# Reading a nanobody interface on the antitoxin HicB

The target was the antitoxin HicB from an unclassified Curtobacterium, possibly just one domain of it.

Target sequence: MTTKHTVRAQRDGRSWLVWIDDELRTQARRQRDVELMARDWLANMHDRDADSFTLDVEFVLPDSVRAHLDRAVELRAEADRARRAATNETAAAARELHEAGLTLREIGPLLDVSYQRAQQLVAAAE

Starting nanobody (VHH): QVQLVESGGGLVQVGGSLRLSCVVSGSVDIDGNMGWYRQAPGKRREMVADILYIGHPFYAGSVKGRFTISRDNAKKTSYLQMNNVKPEDTGVYYCRLFGSDSYWGQGTQVTVSS

Computed backbone of the complex, before any changes:
């Protein structure tokens, strides 16, 4: 009963080329028309209503664009790791001072953080 | 205001050839698909051939190898070259321009005789 088709669309100039089940079959002028054009092609080929098909639509990015997006994701992950590592080092510093007998009121100014932040850092290191 | 006009239909002998033309007029971008459909008496309209703006063609299995679709974007025209015609090719042939909207011609009769 359910007929499922994969639809992939890729920008080519001022239109979108449309692959249906891995074969180039049609094109769409606008991105929002990709599904319409795919359904039209399938309806014509199978002599069925255009609404009787289940489509899995994917828009393919150019390799260069994907590379930029992948680098952005990697850089954001590096920033998160660096931020987490810096927090861990600060917590370790706060813990060492605390174990040496300093009060939270003393630790805050030494680490250039608030009293509440010093408390959090000593607690997180535990 | 958009008009599609088919020409070139008529009577053709089995095994013969015929060339259909479709001219698009009016204020419309022709960067959609141009196609040819046909309808035999008592049957639903079926796609025969379709051609993308970039010139990539597609054919129904029943006509592949016998028919050739082409387009001349400067002339806003599509062509259907029908070779080695068969009796089952008989019908009214319609041209279509399809992108966001769909436009149809009024049709041209092709009759294949024995």
């Amino acid at each position: 009963m359910t007929t499922k088709h994969t639809v992939r669309a890729q920008r080519d100039g001022r239109s979108w080329l449309v692959w249906i089940d891995d074969e180039l079959r049609t094109q769409a002028r606008r991105q929002r028309d990709v599904e319409l054009m795919a359904r039209d092609w399938l309806a014509n080929m199978h002599d069925r209503d255009a609404d009787s098909f289940t489509l899995d639509v994917e828009f393919v990015l150019p390799d260069s664009v994907r590379a930029h997006l992948d680098r952005a994701v990697e850089l954001r992950a590096e920033a998160d790791r660096a931020r987490r590592a810096a927090t861990n080092e600060t917590a370790a510093a706060a813990r060492e001072l605390h174990e040496a007998g300093l009060t939270l009121r003393e630790i805050g100014p030494l680490l250039d953080v608030s009293y509440q932040r010093a408390q959090q850092l000593v607690a997180a290191a535990e | 205001q958009v008009q599609l006009v088919e020409s070139g239909g008529g009577l053709v002998q089995v095994g013969g050839s015929l060339r259909l033309s479709c001219v698009v007029s009016g204020s419309v971008d022709i960067d959609g698909n141009m196609g040819w459909y046909r309808q035999a008496p008592g049957k639903r309209r079926e796609m025969v051939a379709d051609i993308l703006y970039i010139g990539h063609p597609f054919y129904a299995g029943s006509v592949k190898g016998r028919f050739t679709i082409s387009r001349d974007n400067a002339k806003k025209t599509s062509y259907l070259q029908m070779n080695n015609v068969k009796p089952e090719d008989t019908g009214v042939y319609y041209c279509r321009l399809f992108g966001s909207d769909s436009y149809w011609g009024q049709g041209t009769q092709v009759t294949v005789s024995s």

All structures and outcomes here came from computation, and none from experiment. Residues are numbered sequentially along each chain, without an antibody numbering scheme.

The starting design lay across the target's strands and a neighboring helical surface. In CDR1, D29 and D31 formed salt bridges with target R29, D31 also paired with target R14, and N33 hydrogen-bonded to target T26. CDR2 covered the strands, with L52 against target L24, T26 and Q27, and F58 against target R25, W41 and M45. In CDR3, R96, F98 and S100 met the helical stretch around target D33 to D40, while framework residues Y37, R44 and M47 reached target N44 and D47.

Each candidate carried replacements in the binder and was compared with the working design, the best one up to that point.

## 1. L52A and G99N

The L52A/G99N variant was predicted to bind worse than the starting design. Binder L52 had rested on target L24, T26 and Q27, while G99 only grazed target L36 and M37. Alanine may have left a hollow over the strands, but no reliable pose emerged to separate the two effects.

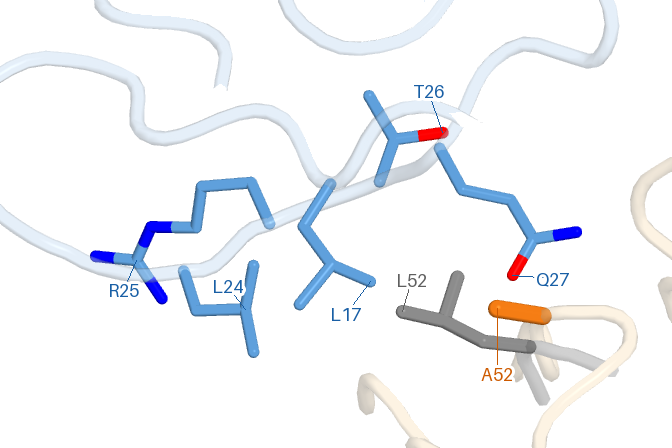
L52A is shown near target L24, T26 and Q27, with the old side chain gray, the new one orange and target residues blue. Each close-up shows one of several predicted models, with close polar atoms joined by dashes; the discussion ignores those that don't recur across predictions.

## 2. L52Q and F98Y

The computed effect of L52Q with F98Y was strongly unfavorable, and the binder's placement became uncertain. Binder F98 had leaned on target L36, M37 and D40. Both replacements put polar groups into packed positions, where burial without a hydrogen-bond partner can be costly.

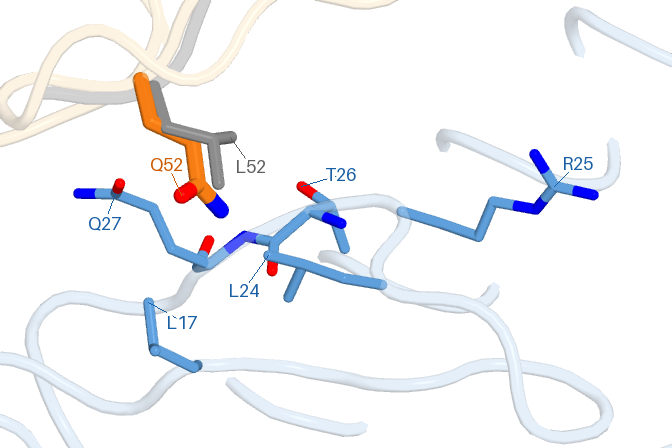
L52Q, laid onto the earlier design's pose, is shown with target L24, T26 and Q27.

## 3. Y53H and S100R

With Y53H and S100R installed, the nanobody was expected to be an inferior binder. Its Y53 had hydrogen-bonded to target R14 and Q27, and S100 to target R30 and D33. Histidine has less reach than tyrosine, and arginine would bring positive charge near target R30, though without a dependable pose these remained guesses.

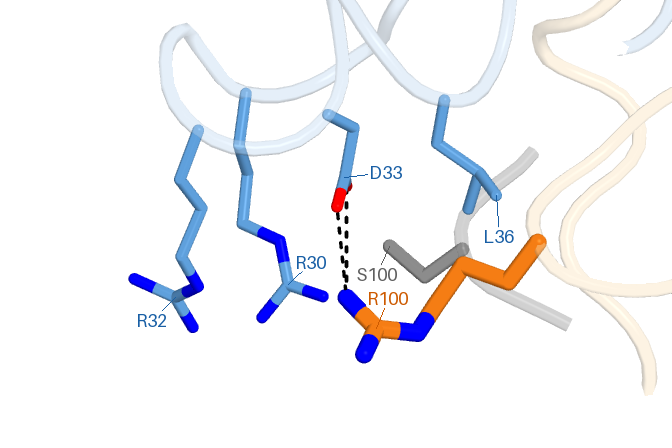
S100R is shown with target R30, R32, D33 and L36.

## 4. N33A and Y53L

Predicted binding by the N33A/Y53L variant trailed far behind that of the working design, with no trustworthy pose. The new side chains could not make the hydrogen bonds from binder N33 to target T26 or from binder Y53 to target R14. Either loss could have mattered.

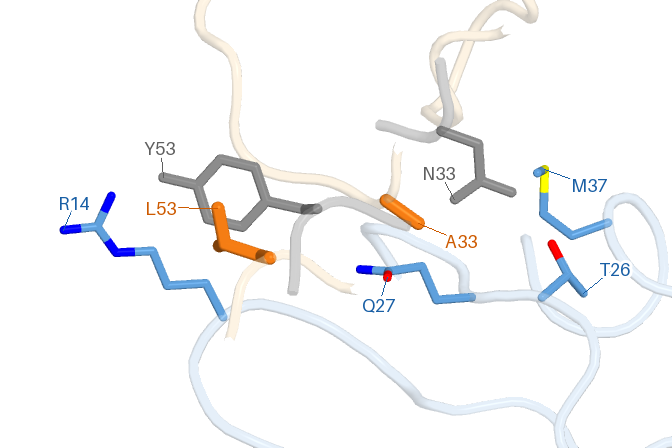
N33A and Y53L are shown with target R14, T26, Q27 and M37.

## 5. R96F

The R96F variant was predicted to bind much worse, and it found no convincing position on the target. Binder R96 had formed a salt bridge with target D40, which an uncharged ring cannot do. Because this replacement stood alone, it suggested that the charge pair was an important anchor.

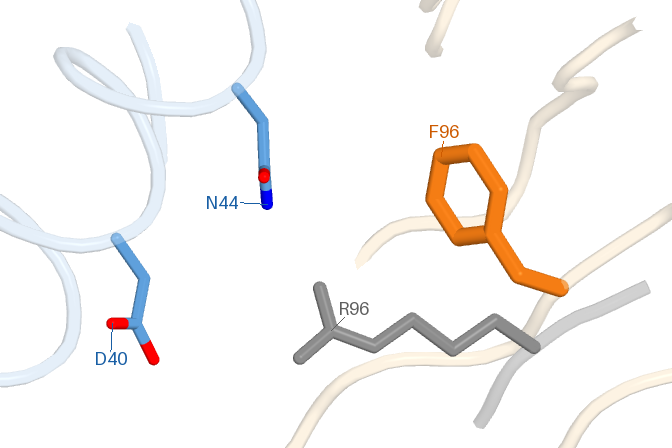
R96F is shown with target D40 and N44.

## 6. N33L and S100M

For N33L with S100M, the modelled effect on binding was strongly unfavorable, and the pose was unresolved. Hydrophobic side chains displaced the binder's hydrogen-bond partners for target T26, R30 and D33. These polar surroundings may have tolerated greasy bulk poorly.

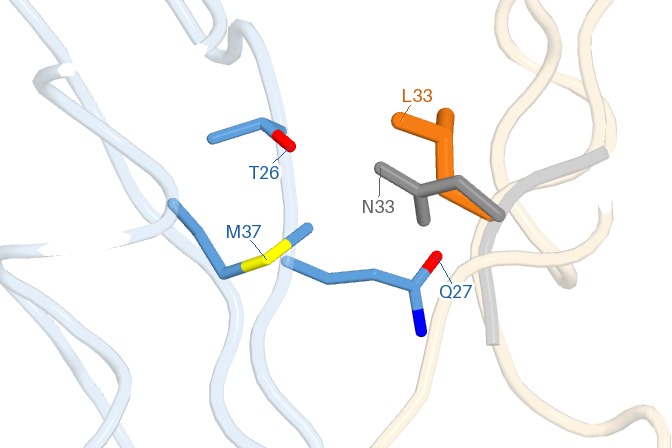
N33L is shown with target T26, Q27 and M37.

## 7. I54T and G99E

With I54T and G99E installed, the nanobody was predicted to be a roughly equivalent binder, so the working design stayed. Binder E99 gained packing and a salt bridge with target R29. However, T54 only brushed target L17, where isoleucine had packed, and binder M47 left target N44. Gains and losses may have cancelled.

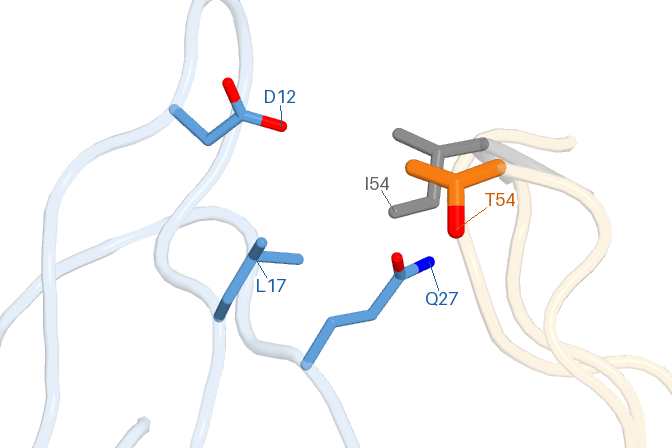
I54T is shown with target D12, L17 and Q27.

## 8. G99D

Computed binding by the G99D variant surpassed that of the working design, and the replacement was carried forward. Where glycine had scarcely met the target, aspartate formed a salt bridge with target R29, the likeliest source of the gain. Binder H56 also acquired a hydrogen bond to the backbone of target L24, although binder D31 and F98 gave up some packing.

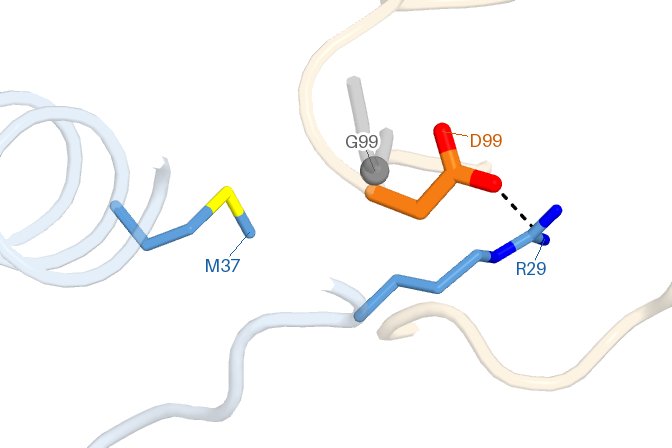
G99D is shown with target R29 and M37.

## 9. P57A and F58N

The P57A/F58N variant was predicted to bind better and became the working design. Binder position 57 had no steady contact before or after. N58 kept the packing on target R25 and W41 and added hydrogen bonds to R25, including its backbone. Meanwhile, binder M47 took over contact with target M45, and binder D50 hydrogen-bonded to target W41. A small amide plausibly suited the strand's polar groups, though P57A could also have helped by relaxing the loop.

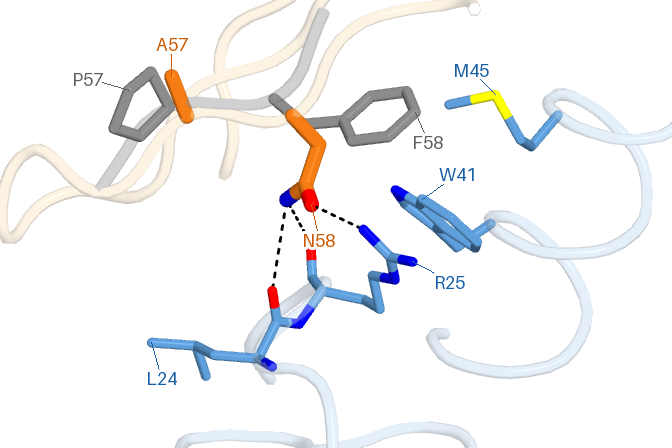
F58N and P57A are shown with target L24, R25, W41 and M45.

## 10. L52F and D101G

The predicted effect of L52F with D101G was strongly unfavorable. Binder position 101 stayed clear of the target, while F52 extended its packing to target L17 and R25. Some contacts appeared elsewhere, but binder D50 lost target W41 and binder M47 lost target M45. The larger ring may have shifted the surrounding interface.

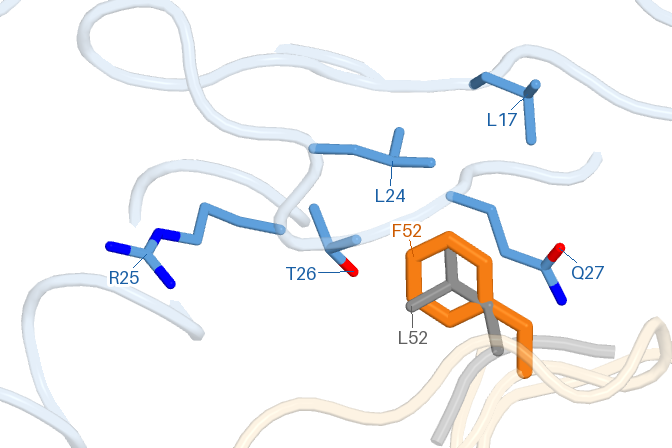
L52F is shown with target L17, L24, R25, T26 and Q27.

## 11. N58F and D99N

With N58F and D99N installed, the nanobody was expected to be a poorer binder. Its F58 regained target M45 but gave up the hydrogen bonds to target R25, and the bond from binder D50 to target W41 disappeared. Neutral N99 only skimmed target R29, which aspartate had engaged through charge, packing and a backbone hydrogen bond. Both losses probably contributed.

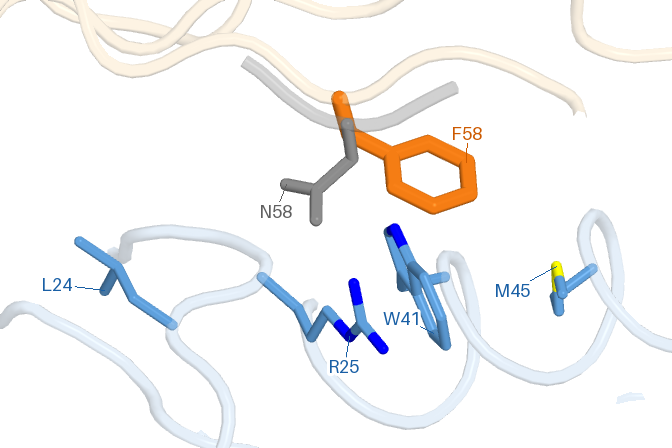
N58F is shown with target L24, R25, W41 and M45.

## 12. L52Y and S100L

Modelled binding by the L52Y/S100L variant fell far short of the working design's, and no credible pose was found. Tyrosine may have crowded the target strands that binder L52 had covered, while leucine could not keep the hydrogen bond from binder S100 to target D33.

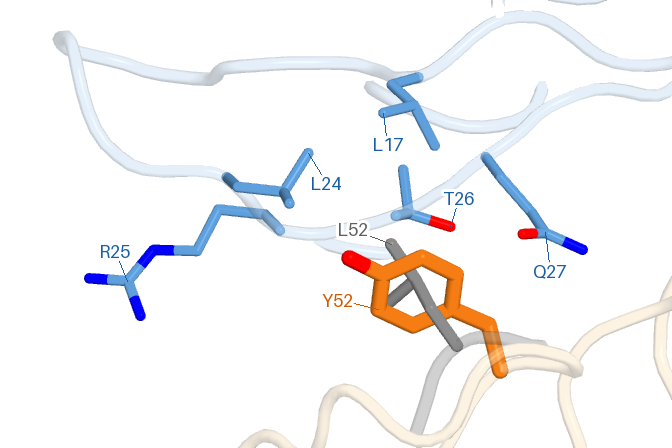
L52Y is shown with target L17, L24, R25, T26 and Q27.

## 13. H56P and D99N

The H56P/D99N variant was predicted to bind worse. Binder H56 had packed on target L24 and hydrogen-bonded to its backbone, whereas proline, which has no hydrogen-bond donor, hardly touched it. Binder N99 again made only glancing contact with target R29, so the decline could have come from either site.

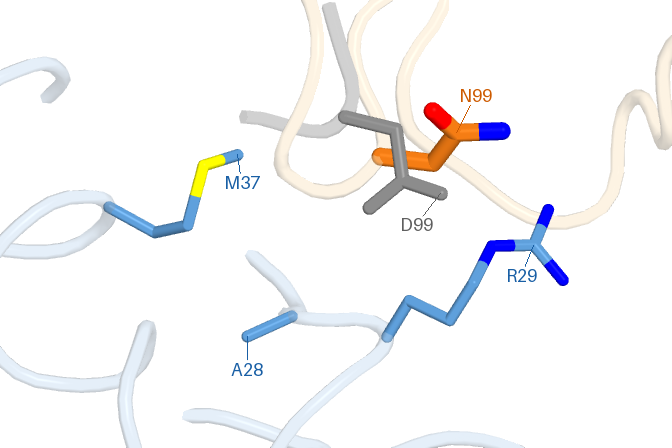
D99N is shown with target A28, R29 and M37.

## 14. L52F

On its own, L52F had a strongly unfavorable computed effect, so D101G was not needed to explain candidate 10. The ring again touched more of the target than leucine had, yet binder D50 lost its hydrogen bond to target W41, and binder Y53 its backbone bond to target Q27. The wider footprint apparently came at the expense of neighboring interactions.

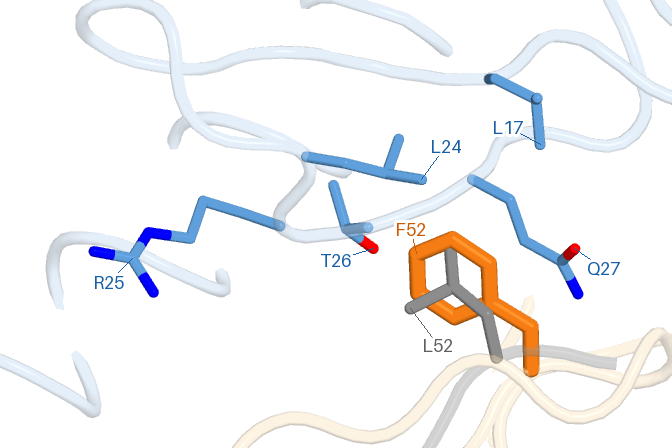
L52F is shown alone against target L17, L24, R25, T26 and Q27.

## 15. N58F and S100G

With N58F and S100G installed, the nanobody was predicted to be an inferior binder. Its F58 still packed on target R25 and W41 but made no hydrogen bonds, and G100 dropped the bond to target D33. Binder D50 once more lost target W41, hinting that a ring at position 58 interfered with that pairing.

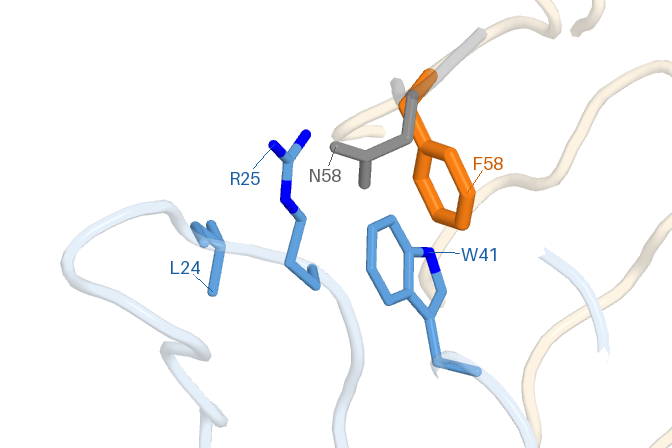
N58F is shown with target L24, R25 and W41.

## 16. G32N and N33S

Expected binding by the G32N/N33S variant resembled that of the working design, which was retained. Binder G32 had only grazed target Q27, whereas N32 hydrogen-bonded to target R29. Binder S33 kept asparagine's packing on target Q27 but lost the bond to target T26. One polar contact may have paid for the other.

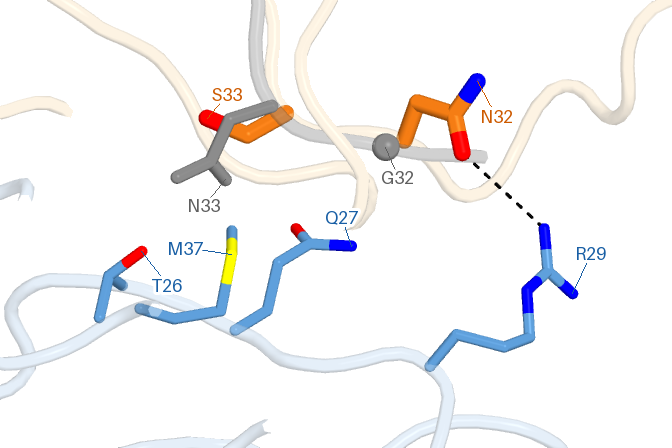
N33S and G32N are shown with target T26, Q27, R29 and M37.

## 17. D31E and S100A

The D31E/S100A variant was predicted to bind better, and both replacements were kept. The longer binder E31 packed on target R14 and retained that salt bridge, but gave up the one with target R29. Binder A100 lost the hydrogen bond to target D33, while binder N33 gained one to the backbone of target Q27. Binder D99 lost its salt bridge with target R29 and sat near the like charge of target D33. Closer contact with target R14 and Q27 may have helped, but this mixed picture did not clearly explain the gain.

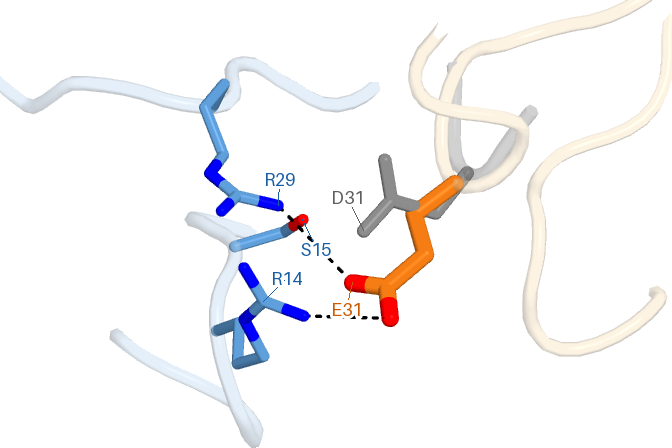
D31E is shown with target R14, S15 and R29.

## 18. D99L

The modelled effect of D99L was unfavorable. Leucine removed the like-charge pairing with target D33 and packed on target A28 and R29, but forfeited the hydrogen bond to the R29 backbone. Binder N33 also lost its hold on target Q27. Aspartate's polar contact seemed to be worth more than relief from the repulsion.

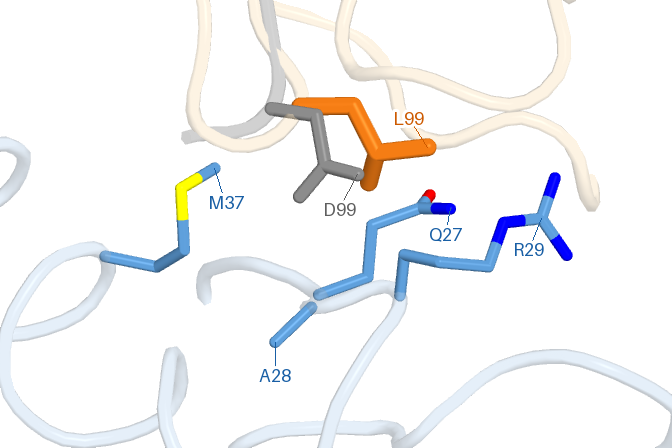
D99L is shown with target Q27, A28, R29 and M37.

## 19. N58F and A100G

With N58F and A100G installed, the nanobody was expected to be a far inferior binder. Position 100 touched the target only lightly either way. Binder F58 lost the hydrogen bonds to target R25 and shifted from target W41 toward L24, while binder D50 and N33 lost target W41 and Q27, respectively. The contacts pointed to position 58, though glycine may also have loosened CDR3.

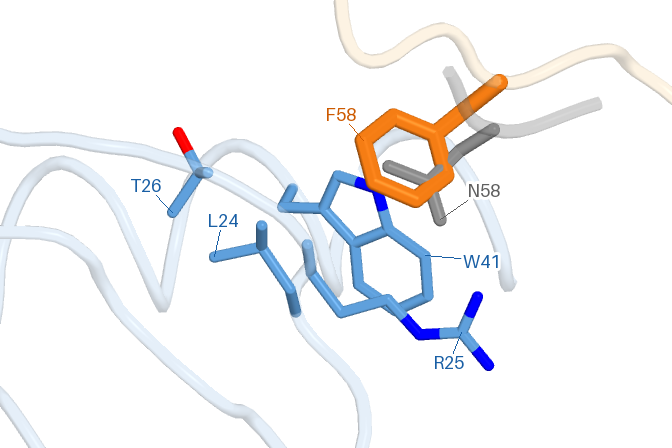
N58F is shown with target L24, R25, T26 and W41.

## What the predictions favor on this target

The best design overall was candidate 17, which carried D31E, P57A, F58N, G99D and S100A. It was predicted to bind far better than the start, with a confidently modelled interface.

Final sequence: QVQLVESGGGLVQVGGSLRLSCVVSGSVDIEGNMGWYRQAPGKRREMVADILYIGHANYAGSVKGRFTISRDNAKKTSYLQMNNVKPEDTGVYYCRLFDADSYWGQGTQVTVSS

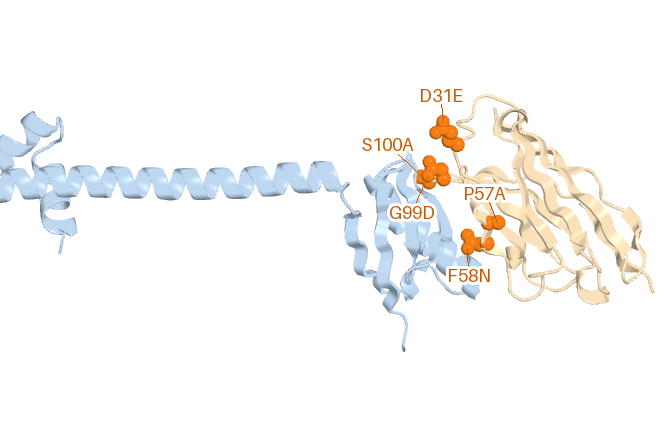
The whole final complex is shown with the target pale blue, the binder pale orange and side chains that differ from the start as orange spheres.

The clearest evidence came from single replacements. The predictions favored arginine at binder position 96, opposite target D40, and leucine at 52, over target L24, T26 and Q27. Phenylalanine was strongly disfavored at both. At binder position 99, beside target R29, they preferred aspartate to glycine or leucine.

Paired replacements gave more tentative support to asparagine at binder position 58, hydrogen-bonding to target R25 while D50 reached target W41. They also favored glutamate at 31 facing target R14, a small polar residue at 33 near target T26 and Q27, and a small side chain at 100. Binder Y53, H56 and F98 appeared worth keeping, though none was tested alone.

Overall, the predictions favored well-placed charges and hydrogen bonds around a leucine-sized packing site. They argued against rings at binder positions 52 and 58, bulk at 100, and giving up polar contacts merely to touch more of the target.